The target was a transposase IS116/IS110/IS902 C-terminal domain-containing protein from Bacillota.

Target sequence: MELKLLLTQHQWFQSKLEELETKLDGLLTQIPYVEQVLAIKGVGRDTVAGFLAEVGDISQYRHPKQITKLAGLNLKTNSSGTHNGQTKITKRGRKRLRALLFRVIMPLVSKNTAFRALHQYYTKRSVNPLKKMQSLIALCNKLIRILFGILKKGHEFREEKMLQDIPRMAELPQAA

Starting minibinder: DDDDDDDDDDDEDKRLEEEFQRDVRELYGTDEGRGDKLLNIYKFFPSQGFPDVSEEDIELIKILLAMVQ

Co-folded model of the target and the binder:
């Protein structure tokens, strides 16, 4: 019957996709420092693989702002000649990298204590509170800086360094 | 400051969120998006000098993409 055949074909399709996604584990172990990225609560193997597939050879970049530009996550907060003050995200850049980062940042704000605290600070502070997407984009850019430091330089993720922008977070939780 | 027209900023913020959410749905919420992403990842490793991925796996991804297009 055609419906049963379509369900079987769909199940075979899903099984093969899962096999291919599982093989990525072996490929990812060959990337220096990848385990330190995976230690960030909320960052998984799909994120690391997708990030590197779009960014390419991380050693080609001198500064994480180059990756911000590649993703089209430049906050245009001020133009040099027009002074429009408007935050504007370019649609140029790699759609896949931008979508990957946004998909990761949403659960990070929910699951990761440090990212949640920063998001709340950025949107709830009394002086120049950010709108939701302005804050999420700022957090995406902070994540790019973190990934760059780990993948290129072997730095470890440190919540306290991430939270130094919050004046009342000098005493950090024991979340390490 | 408090007299600024926040409605224009709110509209832009909502449009941006809808745009990003649409892109996420296309990449992660469809079998075509998943297959396209896998193909991009599997092509990345050889291009960086890492050990070869199976040519058979790349062809399987292409077959899977043909099934959903």
């Amino acid at each position: 019957m055609e419906l049963k055949l379509l369900l079987t074909q769909h199940q075979w399709f899903q099984s093969k996709l899962e096999e291919l996604e599982t093989k990525l584990d072996g490929l990812l172990t060959q990337i220096p420092y990848v385990e330190q990225v995976l230690a960030i609560k909320g960052v998984g193997r799909d994120t690391v693989a997708g990030f590197l597939a779009e960014v390419g050879d991380i050693s080609q970049y001198r500064h994480p702002k180059q990756i911000t530009k590649l993703a089209g996550l430049n906050l245009k907060t001020n133009s040099s000649g027009t002074h429009n003050g408007q935050t504007k995200i370019t649609k140029r850049g790699r759609k896949r990298l931008r979508a990957l980062l946004f998909r990761v940042i949403m659960p990070l704000v929910s699951k990761n204590t440090a990212f949640r605290a920063l998001h709340q600070y950025y949107t709830k502070r009394s002086v120049n509170p950010l709108k939701k997407m302005q804050s999420l984009i700022a957090l995406c850019n902070k994540l790019i800086r973190i990934l760059f430091g780990i993948l290129k330089k072997g730095h470890e993720f440190r919540e306290e360094k991430m939270l130094q922008d919050i004046p009342r977070m000098a005493e950090l939780p024991q979340a390490a | 400051d408090d007299d600024d027209d926040d409605d224009d900023d709110d509209d832009e913020d909502k449009r941006l969120e809808e745009e990003f959410q649409r892109d996420v749905r296309e990449l992660y919420g469809t079998d075509e998006g998943r297959g396209d992403k896998l193909l991009n990842i599997y092509k990345f490793f050889p291009s960086q000098g890492f050990p070869d991925v199976s040519e058979e796996d790349i062809e399987l991804i292409k077959i899977l993409l043909a099934m959903v297009q």

Nothing was measured in a laboratory: every structure and every outcome was a computed prediction.

The first mutant combined N40G and L60F. Binder N40, in helix 2, hydrogen-bonded to target E54, while L60, in helix 3, rested against target K16 and L20. With both substitutions, the binder was predicted to engage the target less well, so the starting design remained the current lead. G40 only grazed target A53, and F60 kept the leucine's partners. The lost hydrogen bond or glycine's poor helix propensity may have been responsible, but neither substitution was tested alone.

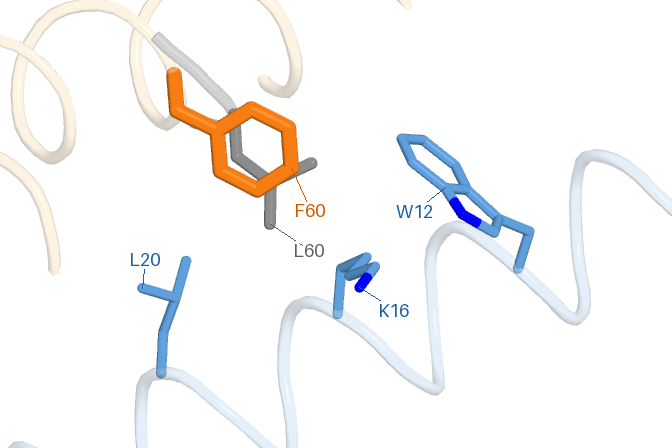
L60F beside target W12, K16 and L20, with the old side chain gray, the new one orange and target residues blue. These views use one predicted model apiece and draw its polar contacts as dashes; the discussion ignores those that don't recur across predictions.

E17N changed a helix 1 glutamate that lay against target K132 and M133, forming a salt bridge with the lysine. Incorporating it was not expected to alter affinity. N17 retained only target M133, which suggested that the salt bridge was dispensable.

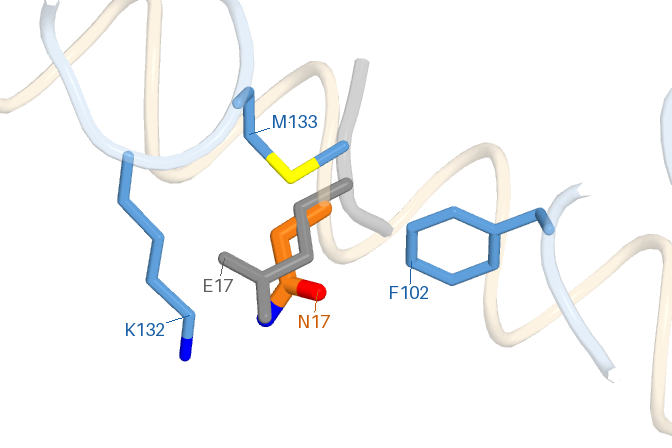
E17N with target F102, K132 and M133.

Y28F and K37L came next. Binder Y28, in helix 1, contacted target L100 and R103, and K37, in helix 2, paired with target D46. Predicted affinity showed no departure from the current lead. F28 kept the tyrosine's partners, while L37 gave up the salt bridge and merely brushed target G50 and R96. Neither the hydroxyl nor the charge seemed essential, although opposing effects could have cancelled.

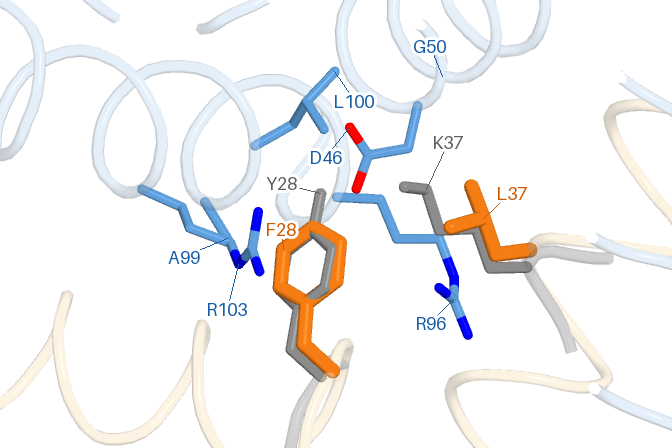
Y28F and K37L among target D46, G50, R96, A99, L100 and R103.

L16V and Y28D both altered helix 1, where L16 touched target I89 and M133 and Y28 met target L100 and R103. On taking these, the binder was modelled to engage more weakly. V16 scarcely reached the target, and D28 formed a salt bridge with target R103 but lost L100. The new charge pair probably could not repay the hydrophobic contact surrendered across the two sites.

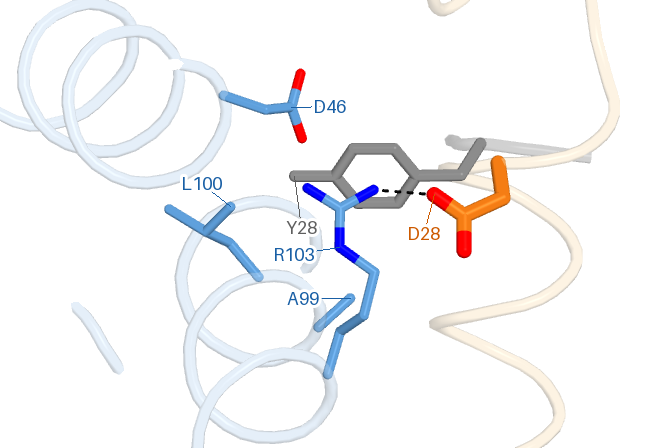
Y28D near target D46, A99, L100 and R103.

D13W was paired with D57E. Binder D13, in helix 1, touched target K131 and M133 and hydrogen-bonded to the latter's backbone; D57, in helix 3, met target L20 and formed a salt bridge with K23. Incorporating the pair was predicted to reduce affinity. W13 spread across target T87, K131, M133, Q134 and I137 without the hydrogen bond, and E57 held no lasting contact. Added bulk apparently did not replace well-placed polar interactions, though either substitution could have caused the decline.

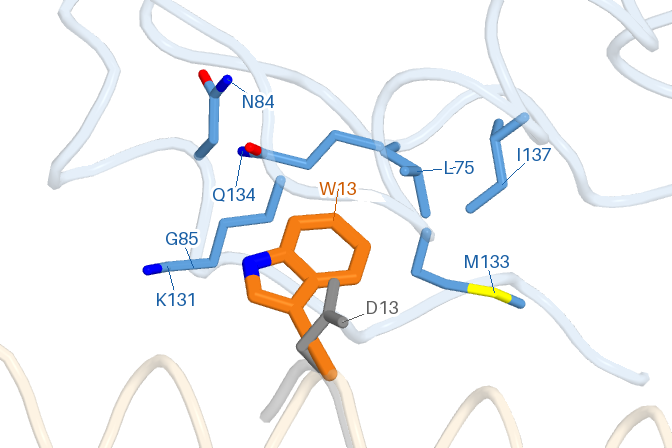
D13W with target residues including K131, M133, Q134 and I137.

F20W enlarged a helix 1 ring seated against target L73, R98, F102 and M133. Computed affinity stayed about level with the current lead. W20 kept those partners and reached target I137, so the site appeared to accommodate a larger ring without rewarding it.

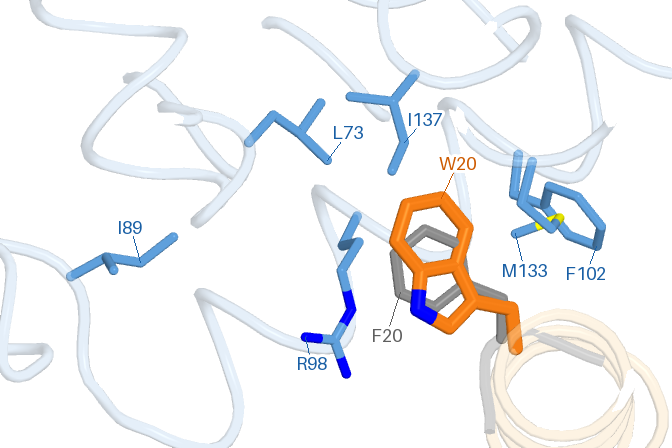
F20W among target L73, I89, R98, F102, M133 and I137.

E19A replaced a helix 1 glutamate that formed a salt bridge with target R98. With alanine there, engagement was predicted to be preserved. A19 made no persistent contact. Binder D23 also paired with target R98, perhaps making the glutamate redundant.

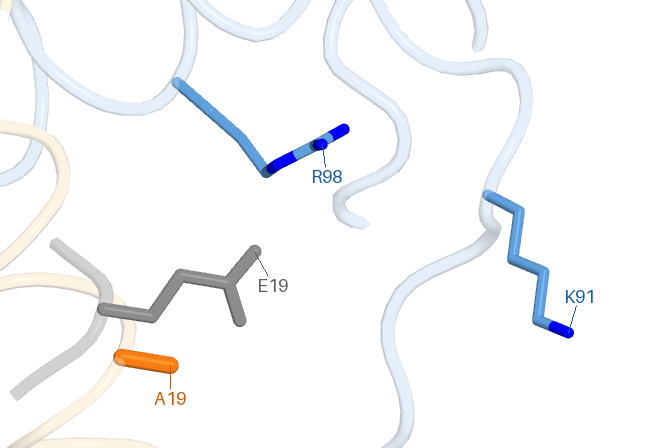
E19A beside target K91 and R98.

V68K changed a helix 3 valine that leaned on target F13. Introducing it was expected to lower affinity. K68 found no stable partner, and a flexible, charged side chain was probably a poorer cover for that aromatic ring than compact, nonpolar valine.

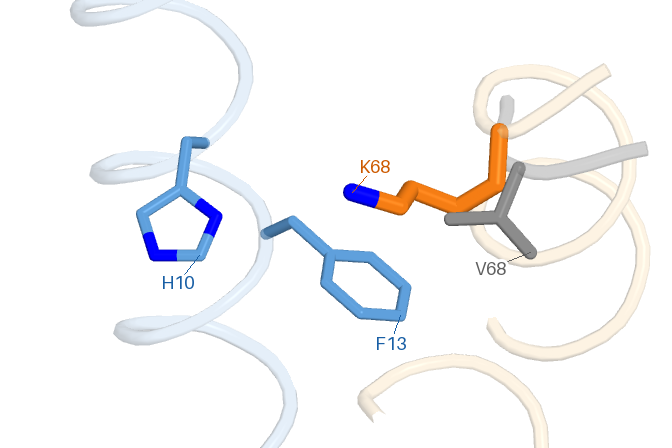
V68K near target H10 and F13.

V24R and F44L were made together. Binder V24, in helix 1, sat against target A99 and R103, and F44, in helix 2, covered target L52, A53 and G56. Predicted affinity fell far below that of the current lead. The mutant could not be placed reliably on the target, so no contacts could explain the result. Arginine might have crowded and repelled target R103, and leucine might have covered less surface than the ring.

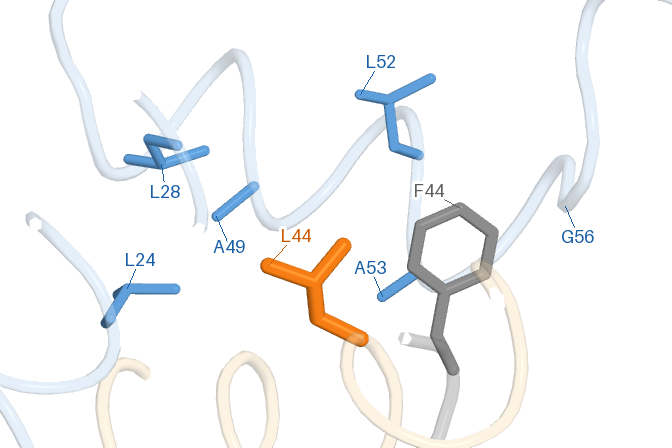
F44L with target L24, L28, A49, L52, A53 and G56.

L27F was combined with G35V. Binder L27, in helix 1, touched target R96, whereas G35, in helix 2, had no regular partner. With these substitutions, engagement was predicted to be enhanced, and the mutant became the current lead. F27 lay against target R92, K95 and R96, and V35 reached target F13 and L17, while binder K37 lost its salt bridge. The ring plausibly suited the long aliphatic stems of the basic residues, and valine supplied hydrophobic surface that glycine lacked. Their contributions were not separated.

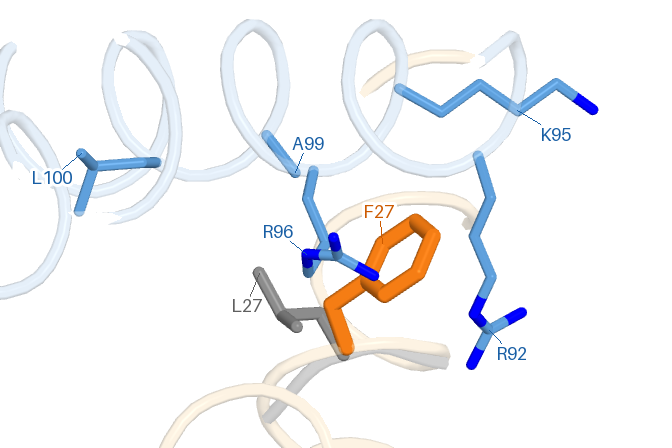
L27F among target R92, K95, R96, A99 and L100.

On this background, Y28F was tried with K37H. Binder Y28 now contacted target A99, L100 and R103, and K37 had no consistent contact. Incorporating both was predicted to boost affinity, and they were carried forward in the current lead. F28 added target R96, while H37 lightly touched target D46, G50, R96 and L100. The pair may have fitted this shared patch more snugly. Y28F had been neutral alongside K37L, but the background had since changed, so histidine could not take sole credit.

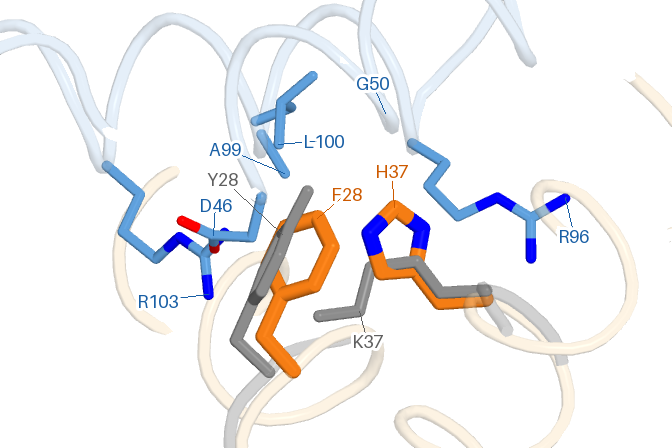
Y28F and K37H among target D46, G50, R96, A99, L100 and R103.

F20I replaced the ring that by then met target L73, I89, R98, F102, M133 and I137. Modelled affinity did not depart appreciably from the current lead. I20 retained only target R98 and F102, hinting that nonpolar contact with these residues was sufficient.

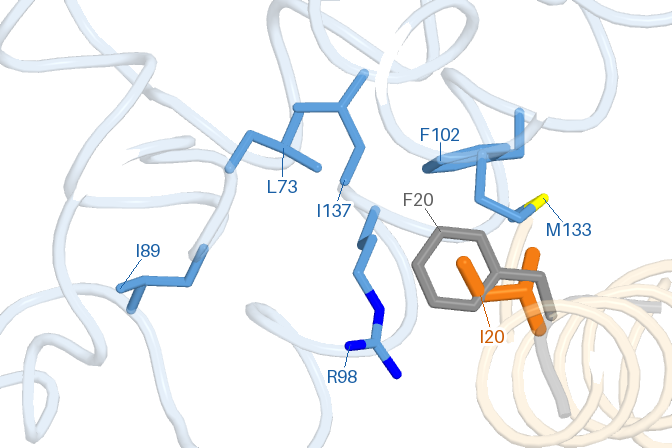
F20I with target L73, I89, R98, F102, M133 and I137.

H37N and Q48H both lay in helix 2, where H37 skimmed target D46, G50, R96 and L100, and Q48 touched target D57. A binder carrying both was expected to engage about as well as the current lead. N37 settled against target R96, and H48 contacted target G56 and D57, hydrogen-bonding to the latter's backbone. These contacts brought no evident gain, and histidine did not appear uniquely suited to position 37.

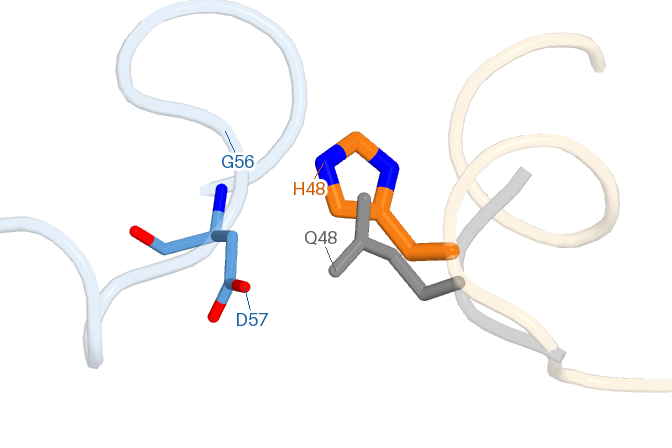
Q48H beside target G56 and D57.

E12P accompanied F20M in helix 1. Binder E12 formed a salt bridge with target K88, and F20 occupied its site around target F102 and M133. Incorporating the two left predicted affinity essentially unchanged. P12 had no enduring contact, while M20 touched target R98, F102 and M133. Position 20 again seemed tolerant of different hydrophobic shapes, and proline may have been acceptable because it sat at the edge of the interface.

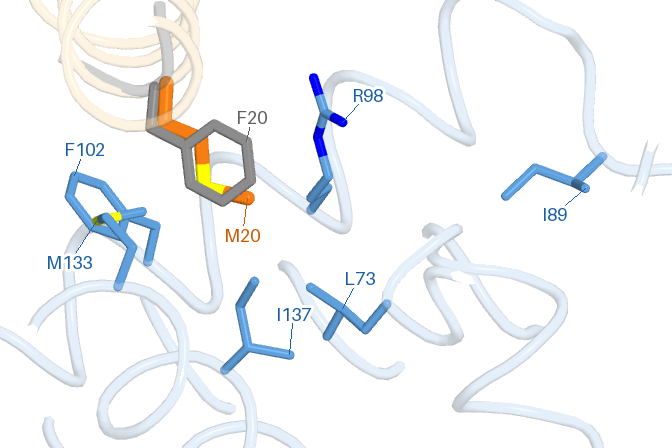
F20M amid target L73, I89, R98, F102, M133 and I137.

R34K was joined by D52E. Binder R34, in helix 2, hydrogen-bonded to target Q14, touched L17 and paired with E21; D52, in the binder's loop, grazed target L27 and Q30. Computed affinity roughly matched the current lead. K34 kept only target L17, and E52 rested on target Q30. The arginine's polar interactions probably mattered little, unless the loop contact offset their loss.

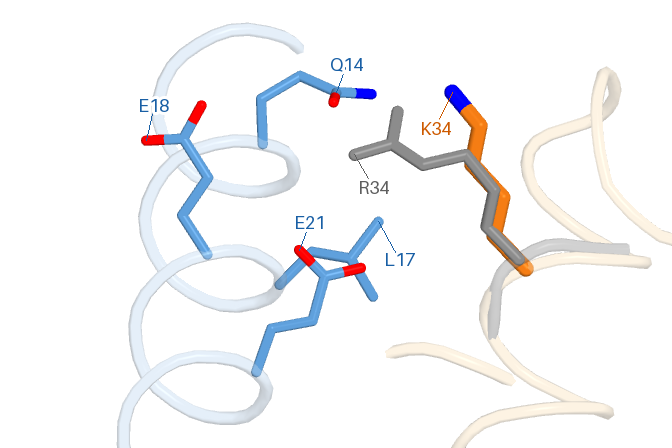
R34K with target Q14, L17, E18 and E21.

E17N returned, this time with V35F. Binder E17 still met target K132 and M133, and V35 lay on target F13 and L17. With both in place, engagement was predicted to hold steady. N17 again lost the salt bridge, and F35 kept the valine's partners while binder D31 lost contact with target F13. Valine apparently already supplied what that hydrophobic patch could use.

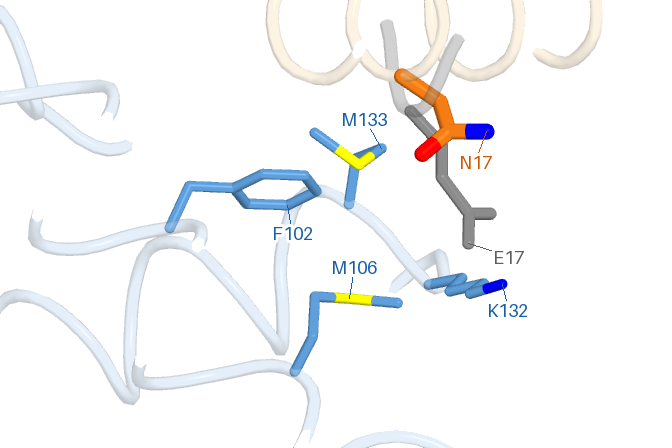
E17N near target F102, M106, K132 and M133.

S54T altered a loop serine with no sustained target contact. Adding it was not expected to shift affinity. T54 only just reached target K23, and the backbone of binder D52 gained a hydrogen bond to that lysine. Binder L38 and D57 lost contact with target E21 and L20, respectively, so small gains and losses may have balanced.

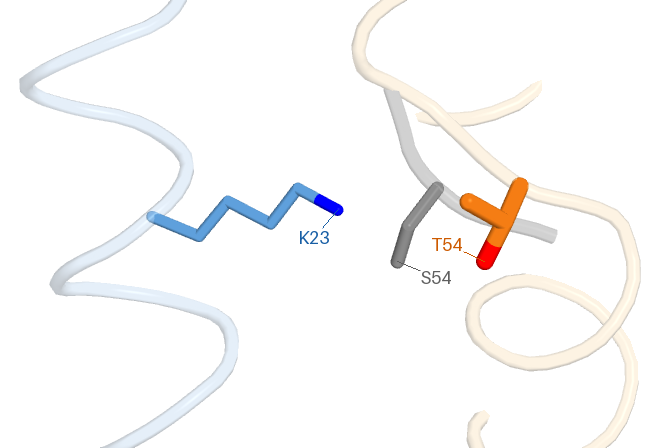
S54T beside target K23.

D52G removed the loop side chain that brushed target L27 and Q30. Predicted affinity improved over the current lead, and the substitution was kept. The G52 backbone hydrogen-bonded to target K23, the backbone of binder P51 did so to target Q30, and binder E26 gained a salt bridge with target R92. Glycine's conformational freedom probably let the loop settle against the target in a way that aspartate or glutamate did not. The bond to target K23 seemed insufficient alone, having also appeared with S54T.

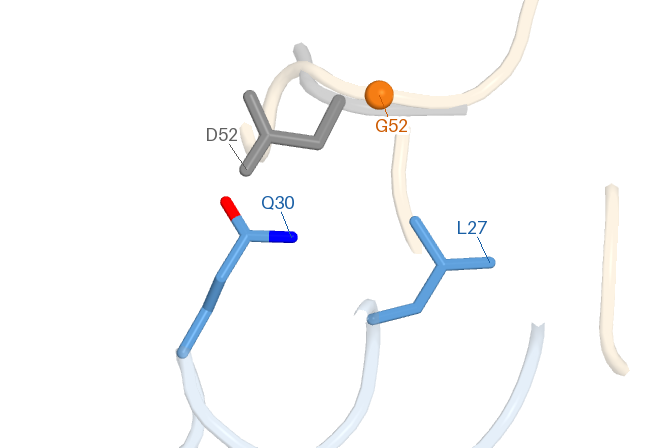
D52G with target L27 and Q30.

This last mutant was the best overall. It carried L27F, Y28F, G35V, K37H and D52G, and was predicted to bind far better than the starting design, with a confidently modelled interface.

Final sequence: DDDDDDDDDDDEDKRLEEEFQRDVREFFGTDEGRVDHLLNIYKFFPSQGFPGVSEEDIELIKILLAMVQ

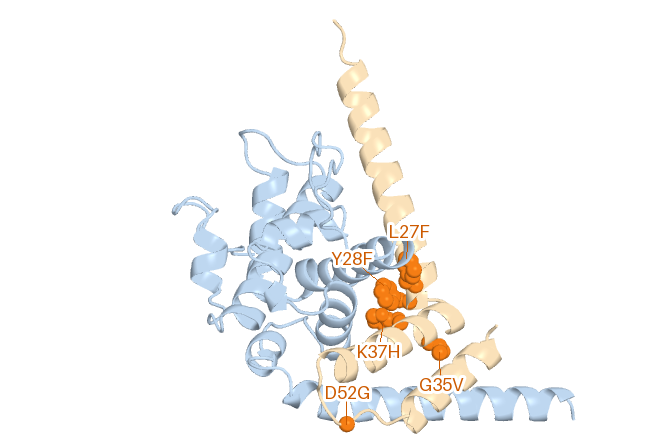
The final complex, with the target pale blue, the binder pale orange and side chains that differ from the start as orange spheres.

Overall, the predictions favored nonpolar coverage of two target surfaces. On the basic stretch from target R92 to R103, they favored phenylalanines at binder positions 27 and 28, a compact V24, and a hydrophobic residue of almost any tested shape at 20. Nearby, binder H37 hydrogen-bonded to target D46 in the final model, although asparagine was also tolerated. Along the hydrophobic face from target W12 to I31, they favored valine or phenylalanine at binder position 35 and valine at 68. Binder I41, Y42, F45 and L64 also covered that face but were never varied. In the binder's loop, glycine was preferred at 52, where the backbone made the hydrogen bonds.

The predictions disfavored lysine at binder position 68 and, most strongly, V24R with F44L. They also disfavored shrinking binder L16 while making position 28 acidic, and the mutants that removed the polar contacts of binder N40 or of D13 and D57, although these lessons all came from paired substitutions. By contrast, the salt bridges of binder E17 and E19 could each be given up at little predicted cost.